The target is a TfoX C-terminal domain-containing protein from Hyphomicrobiales.

Target sequence: MTKPVSHLRNLGPKTEYMLSEVDVCSEDDLRELGSVQAYQRLKFRFGRGVSILALYAMEACLRDCDWRVLSAEDKKELKANAELAS

Starting minibinder sequence: HRRFSRREREKAAEHVRGSAAIAARLERRARAGVDPEAVERQIRNINRYLARLVSRFGLERVYREAVRANQ

Backbone model:
């Protein structure tokens, strides 16, 4: 079952707007693309308007948890993967 | 095409290459029959996105080279 990104845990209307501008319009889109690649689209399109918290929020959404419970190791790996993918 | 700096065009070229690699992975999943409806939607999504990038930055040659590199 696909949900609009604005109805997903940890994601709000600003994030929904930004993702729609880079053709990520549903939960299925985000899940297939993954948090790192979605973040790369956002960083490319919006630059300084996109914080690392957006990466964590999208990953937490895909894991169905609060982004604040991602471990320090999880965050470090996500950040490293986002840097490698750029 | 709008004029962009060398730096802007190079960043866009790297992004096109990365996006083309994603598209190639999705095509392989489609051939393997994995989750076919979801994979087909994602292929359409990434191809639309690539088309917009390529058009905006005039990166048709970069795109063609990236597709060949991922075959």
């Amino acid at each position: 079952m696909t949900k609009p990104v604005s109805h997903l845990r940890n994601l709000g209307p600003k994030t929904e707007y930004m993702l729609s501008e880079v053709d990520v319009c549903s939960e299925d889109d985000l899940r297939e693309l993954g948090s790192v690649q979605a973040y790369q689209r956002l960083k490319f399109r919006f630059g300084r308007g996109v914080s690392i918290l957006a990466l964590y929020a999208m990953e937490a959404c895909l894991r169905d948890c609060d982004w604040r419970v991602l471990s320090a190791e999880d965050k470090k790996e996500l950040k490293a993967n986002a840097e490698l993918a750029s | 095409h709008r004029r962009f700096s060398r730096r802007e065009r190079e960043k866009a070229a790297e992004h096109v290459r990365g996006s083309a690699a994603i598209a190639a992975r999705l095509e392989r999943r489609a051939r393997a029959g994995v989750d076919p409806e979801a994979v087909e939607r994602q292929i359409r999504n990434i191809n639309r996105y690539l088309a917009r990038l390529v058009s905006r930055f005039g990166l048709e040659r970069v795109y063609r080279e990236a597709v060949r590199a991922n075959q």

All structures and binding effects described here are inferred by computation rather than measured.

The predicted effect of the binder mutation Ala12→Asp on binding is strongly unfavorable. In the starting design, Ala12 lies in the first helix and rests against target Phe44. The variant has no reliable pose, but a likely difficulty is that a carboxylate must give up water to sit against an aromatic ring that offers no compensating charge. The starting design remains the running best.

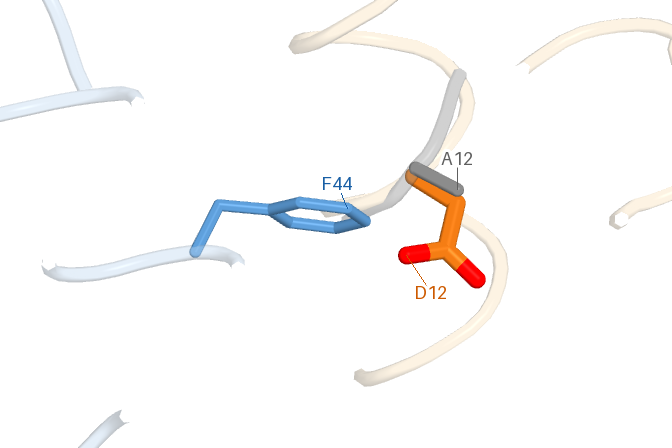
Ala12→Asp beside target Phe44, overlaid on the earlier pose, with the old side chain in gray, the new one in orange and the target in blue. Each close-up shows one of several predicted models, with close polar atoms joined by dashes; the discussion ignores those that don't recur across predictions.

The Asn45→His variant's computed affinity for the target decreases. Asn45, in the binder's second helix, hydrogen-bonds to the backbone of target Asp23 and to target Arg41. Histidine preserves the interaction with Asp23 but loses the bond to the arginine, suggesting that the compact amide bridges these partners better than an imidazole ring does. Asn45 is retained.

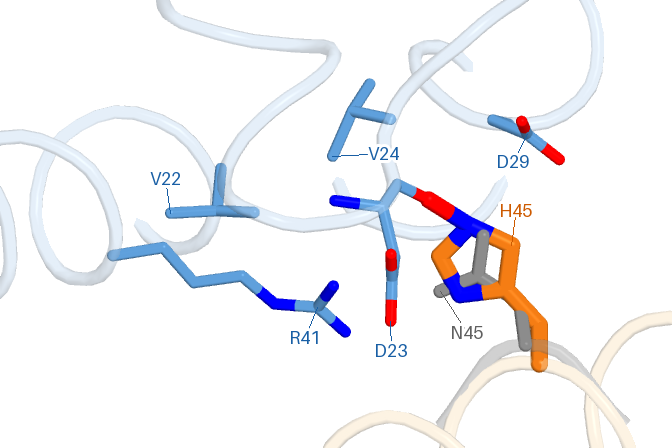
Asn45→His among target Val22, Asp23, Val24, Asp29 and Arg41.

The Arg56→Glu variant is modelled to bind the target more tightly than the running best. Arg56, farther along the second helix, places a positive charge close to target Arg45, whereas glutamate forms a salt bridge with that residue. Exchanging repulsion for attraction probably accounts for the gain, and this variant becomes the running best.

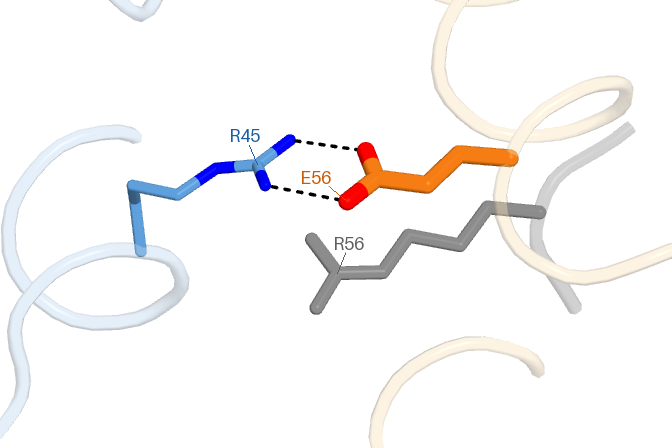
Arg56→Glu next to target Arg45.

For Ile22→His + Phe57→Tyr, the overall prediction is improved binding. In the first helix, Ile22 only packs against target Gln37, while histidine also hydrogen-bonds to it and reaches target Val36. In the second helix, Tyr57 lies against target Phe44 as the phenylalanine did.

The binder also shifts on the target. Its His15 now touches target Gln40, its Ser19 hydrogen-bonds to target Gln37, and its Arg25 meets target Leu84, while binder Arg41 and Gln42 lose their interactions with target Glu32. A polar ring plausibly suits the glutamine better than a hydrocarbon side chain, but the contributions of the two mutations cannot be separated. Both are carried forward.

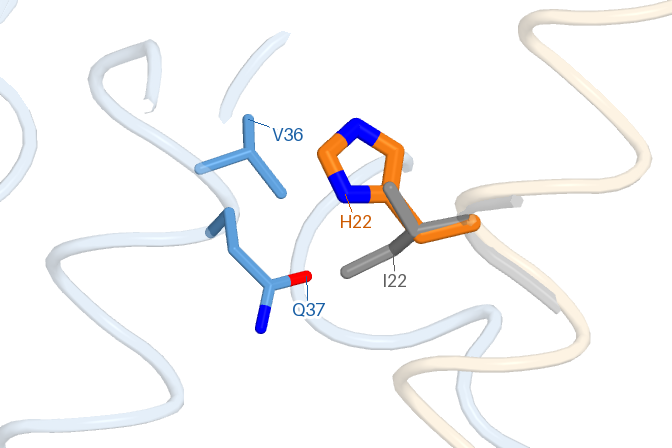
Ile22→His with target Val36 and Gln37, the old binder superposed on the new pose.

If His15→Arg + Ser19→Ala is introduced, binding is expected to be much poorer. In the running best, His15 fits against target Gln40, Arg41 and Phe44, and Ser19, one turn along the first helix, hydrogen-bonds to target Gln37. The variant cannot be placed with confidence. Arginine would bring positive charge toward target Arg41, and alanine lacks the serine hydroxyl, so either change could be responsible. Neither is kept.

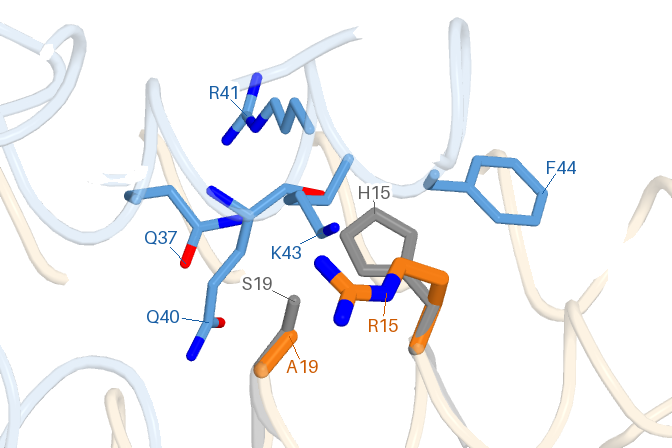
His15→Arg + Ser19→Ala overlaid on the earlier pose, with target Gln37, Gln40, Arg41, Lys43 and Phe44.

His15→Ile has a strongly unfavorable computed effect on binding. No dependable pose emerges to show what becomes of the contacts with target Gln40, Arg41 and Phe44. Isoleucine is hydrophobic, but it branches near the backbone and has no flat face, so it may fit poorly where a ring lies among these side chains. The running best keeps His15.

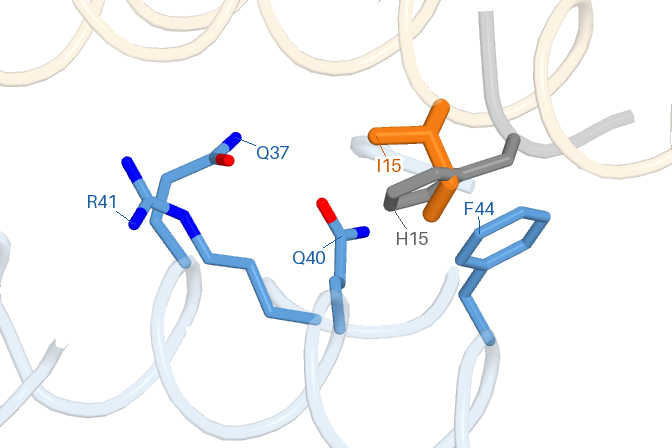
His15→Ile with target Gln37, Gln40, Arg41 and Phe44.

The predicted affinity of the Gln42→Ala variant increases. In the running best, Gln42 extends from the second helix to hydrogen-bond with the backbone of target Leu33. Alanine instead packs against target Glu32, and the pose moves again. Binder Arg41 comes against Glu32 and recovers its salt bridge there, and binder Asn45 regains its bond to the backbone of target Asp23.

In exchange, binder Ser19 and His22 lose their hydrogen bonds to target Gln37, and His22 leaves target Val36. The smaller side chain seems to let the second helix settle against the acidic part of the target, a benefit that apparently outweighs the lost bonds. Ala42 joins Glu56, His22 and Tyr57 in the running best.

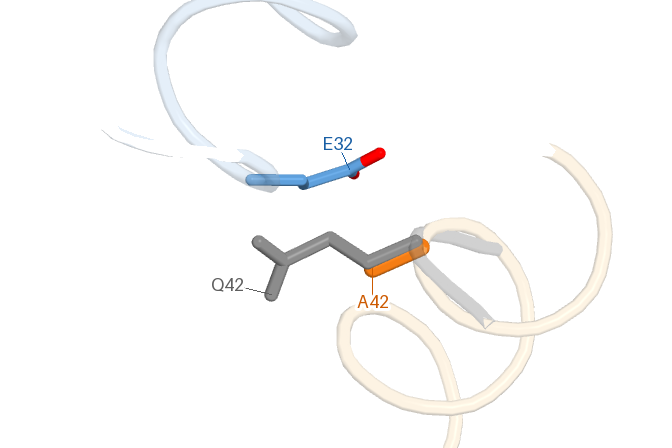
Gln42→Ala beside target Glu32, the old binder superposed on the new pose.

The modelled complex of the His15→Gln variant is less tightly bound than that of the running best. Glutamine still touches target Phe44 but no longer packs against target Gln40 or Arg41. Although an amide can mimic some of histidine's hydrogen bonding, the broad surface of the ring appears to matter more here. The mutation is not adopted.

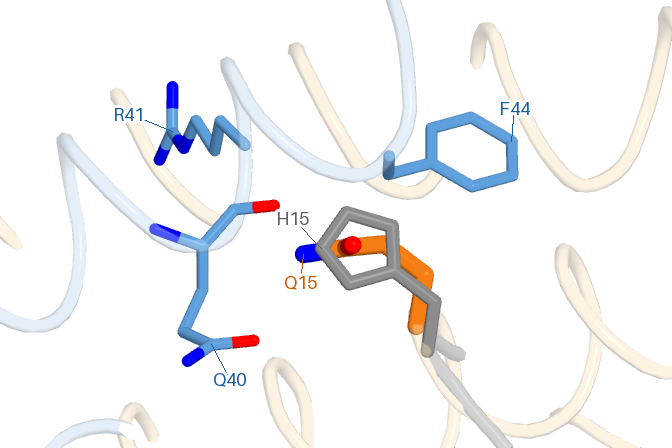
His15→Gln with target Gln40, Arg41 and Phe44.

For His15→Glu + Asn45→Lys, the calculation points to much poorer binding. Glu15, like glutamine, retains only the contact with target Phe44. Lys45 forms salt bridges with target Asp29 and Glu32, but gives up the asparagine's hydrogen bonds to the target's Asp23 backbone and Arg41. Nearby, binder Ala42 loses contact with target Glu32, and binder Ile46 with target Leu33. The new charge pairs seem unable to repay the lost packing and hydrogen bonds, although the cost cannot be apportioned between the mutations. Both are discarded.

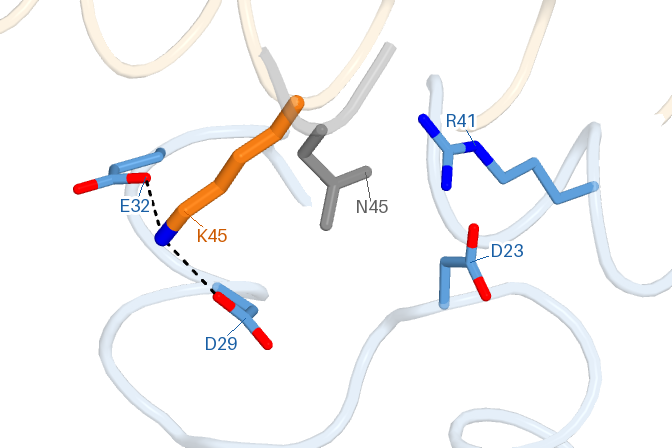
Asn45→Lys among target Asp23, Asp29, Glu32 and Arg41.

If Tyr49→Phe is made, binding is predicted to be far weaker. Tyr49, in the second helix, lies against target Val22 and Arg41, and phenylalanine keeps the same partners, so the contacts do not explain the loss. The hydroxyl may suit the polar surroundings, but no hydrogen bond to the target is identified for it. The tyrosine stays.

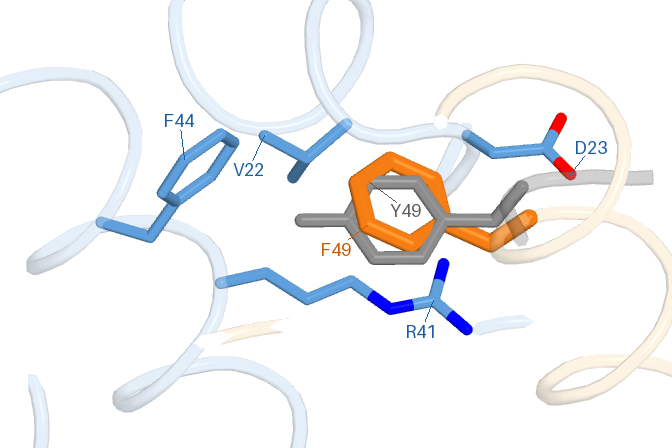
Tyr49→Phe with target Val22, Asp23, Arg41 and Phe44.

The modelled effect of Tyr49→Arg on binding is strongly unfavorable. The mutation removes the ring that covers target Val22 and Arg41, and the variant's position on the target becomes uncertain. A flexible cation is probably a poor partner for a valine and another arginine. Since phenylalanine also fares badly, the position may need both the ring and the hydroxyl of tyrosine, which is again retained.

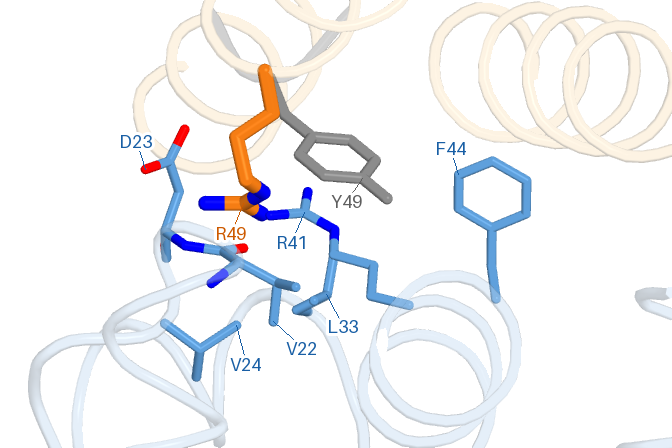
Tyr49→Arg overlaid on the earlier pose, with target Val22, Asp23, Val24, Leu33, Arg41 and Phe44.

The computed affinity of the His22→Leu + Arg52→Tyr variant falls sharply. In the running best, His22 contacts target Gln37, while Arg52, in the second helix, hydrogen-bonds to the backbone of target Glu21 and both packs and forms a salt bridge with target Asp23. Tyrosine would relieve the like-charge proximity of Arg52 to target Arg45, but could not make the salt bridge, and leucine would present a nonpolar surface to Gln37. With no trustworthy pose for the variant, either loss remains a possible cause. The pair is rejected.

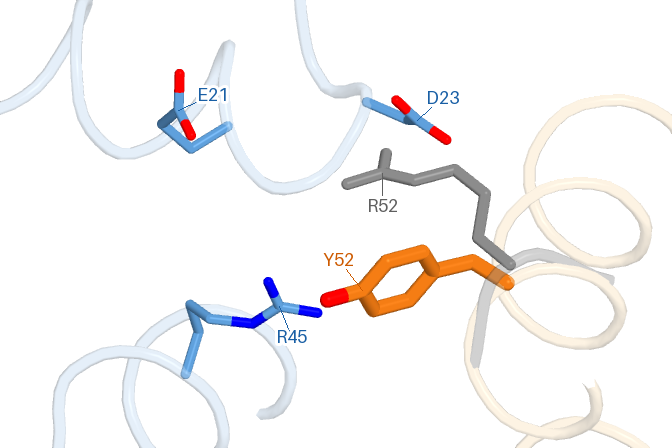
Arg52→Tyr overlaid on the earlier pose, with target Glu21, Asp23 and Arg45.

The Ala38→Arg variant is predicted to bind about as tightly as the running best. Ala38, early in the second helix, only grazes target Glu32, whereas arginine packs against both target Arg31 and Glu32. No salt bridge appears, and the added contact may be offset by the neighboring positive charge or by the cost of ordering a long side chain. The running best is unchanged.

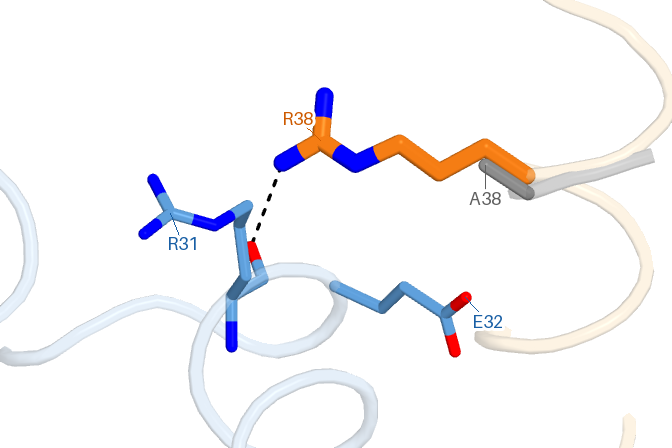
Ala38→Arg beside target Arg31 and Glu32.

On balance, His15→Phe + Arg41→Asn leaves modelled binding essentially unaffected. Phe15 reproduces the histidine's packing against target Gln40, Arg41 and Phe44. On the binder's second helix, Asn41 stays against target Glu32, with a hydrogen bond replacing the salt bridge. The result fits a preference for a flat ring at binder position 15, though a gain at one site could conceal a loss at the other. Neither mutation is carried forward.

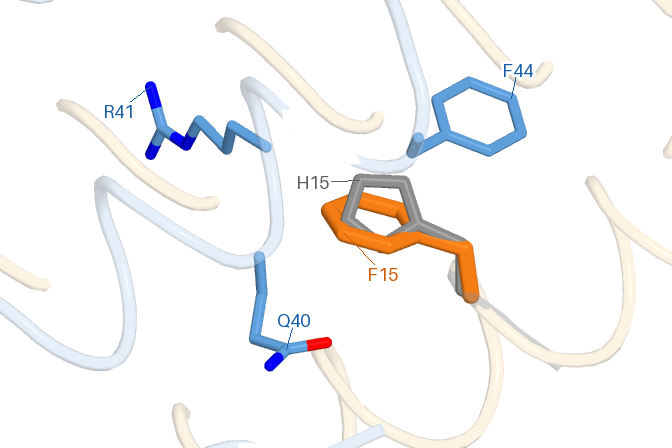
His15→Phe with target Gln40, Arg41 and Phe44.

If Tyr57→Glu is introduced, poorer binding is expected. Tyr57 rests against target Phe44, but glutamate finds no stable partner on the target, and binder Arg52 also stops packing against target Asp23. As at binder position 12, a carboxylate appears ill suited to the neighborhood of Phe44. Tyr57 is kept.

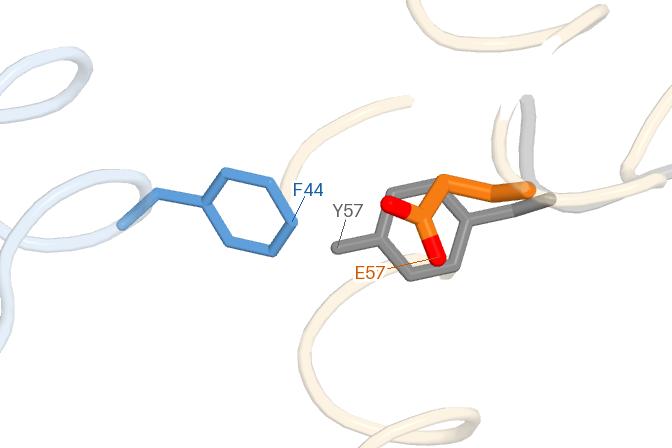
Tyr57→Glu near target Phe44.

The predicted effect of Leu53→Thr on binding is approximately neutral. From the second helix, threonine contacts target Phe44 just as leucine does, although binder Arg52 loses its packing against target Asp23. This position seems to tolerate a smaller, partly polar side chain that can still reach the ring. With no clear gain, the running best retains leucine.

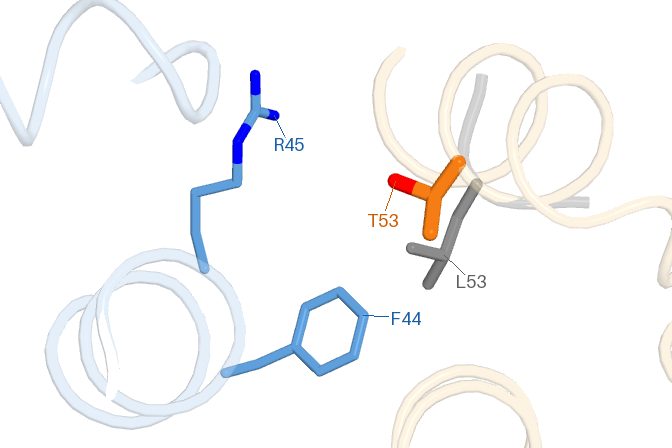
Leu53→Thr with target Phe44 and Arg45.

The Arg48→Lys variant's computed affinity is roughly maintained. Both side chains make only marginal contact with target Asp23 from the second helix, and both are positive, which probably explains the tolerance. Binder Arg52 again loses its packing against Asp23, suggesting that this packing alone contributes little. Arg48 remains in place.

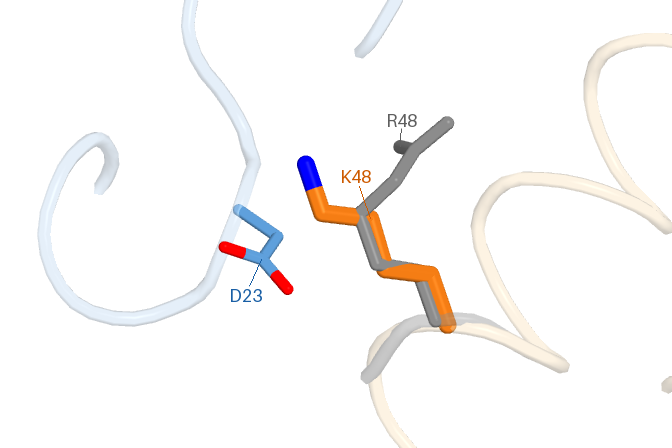
Arg48→Lys near target Asp23.

The Ala12→Trp + His15→Tyr variant is modelled to bind far less tightly than the running best. Both original residues touch target Phe44, with His15 also against target Gln40 and Arg41, and their replacement leaves no convincing bound arrangement. Enlarging side chains on successive turns of the first helix may overcrowd this surface, although neither mutation is tested alone. Both are set aside.

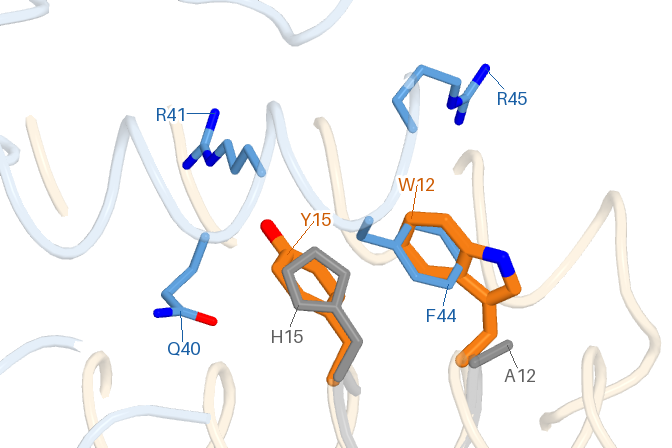
Ala12→Trp + His15→Tyr overlaid on the earlier pose, with target Gln40, Arg41, Phe44 and Arg45.

For His15→Gln + Tyr49→Ala, the prediction is much poorer binding. In the running best, the rings of His15 and Tyr49 both pack against target Arg41, one from each helix, and without them the binder has no well-defined pose. Glutamine at position 15 is already unfavorable alone, and the larger loss here suggests a further cost from removing the tyrosine that covers target Val22 and Arg41. The running best stands.

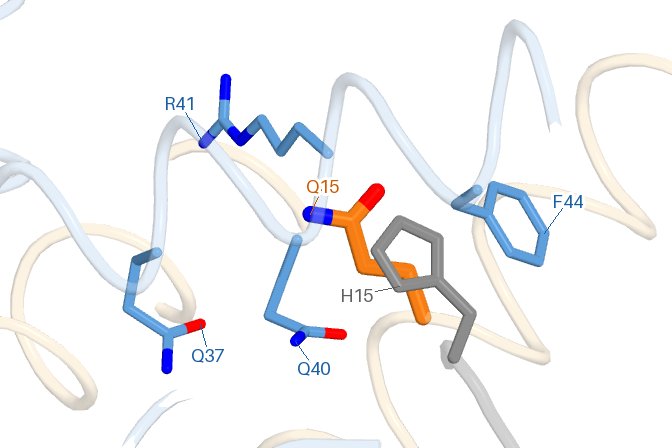
His15→Gln with target Gln37, Gln40, Arg41 and Phe44.

The best design overall carries Ile22→His + Gln42→Ala + Arg56→Glu + Phe57→Tyr. It is predicted to bind far better than the starting design, and its interface is modelled with confidence.

Final sequence: HRRFSRREREKAAEHVRGSAAHAARLERRARAGVDPEAVERAIRNINRYLARLVSEYGLERVYREAVRANQ

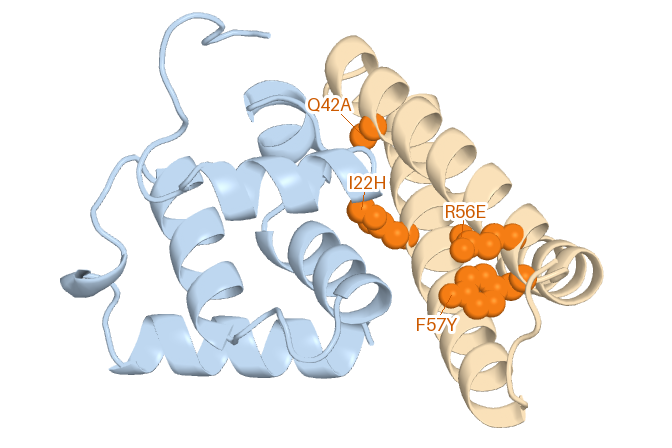
The final complex, with the target in pale blue, the binder in pale orange and the side chains that differ from the start as orange spheres.

The predictions favor a binder that fits closely around target Phe44 and Arg41. Binder Ala12, His15, Leu53 and Tyr57 surround the phenylalanine. Position 12 appears best left small and nonpolar, position 53 accepts leucine or threonine, and position 57 prefers an aromatic ring to an acid. Position 15 favors histidine over isoleucine or glutamine, with phenylalanine a possible alternative tested only in combination. Against target Val22 and Arg41, binder position 49 favors tyrosine specifically, and histidine at position 22 is compatible with target Gln37.

Along the charged part of the target, the predictions favor Asn45 to link the target's Asp23 backbone with its Arg41, and a small residue at binder position 42 beside target Glu32. Binder Arg52, which engages target Glu21 and Asp23, is probably worth preserving. Glutamate is preferred to arginine at binder position 56, near target Arg45, although its salt bridge is not among the final contacts and the lasting benefit may be relief of repulsion. The mutations tried at the peripheral binder positions 38 and 48 make little difference. The changes to avoid, by these predictions, are acidic residues or combined bulky substitutions beside target Phe44, loss of the rings that flank target Arg41, and new salt bridges gained at the expense of existing hydrogen bonds and packing.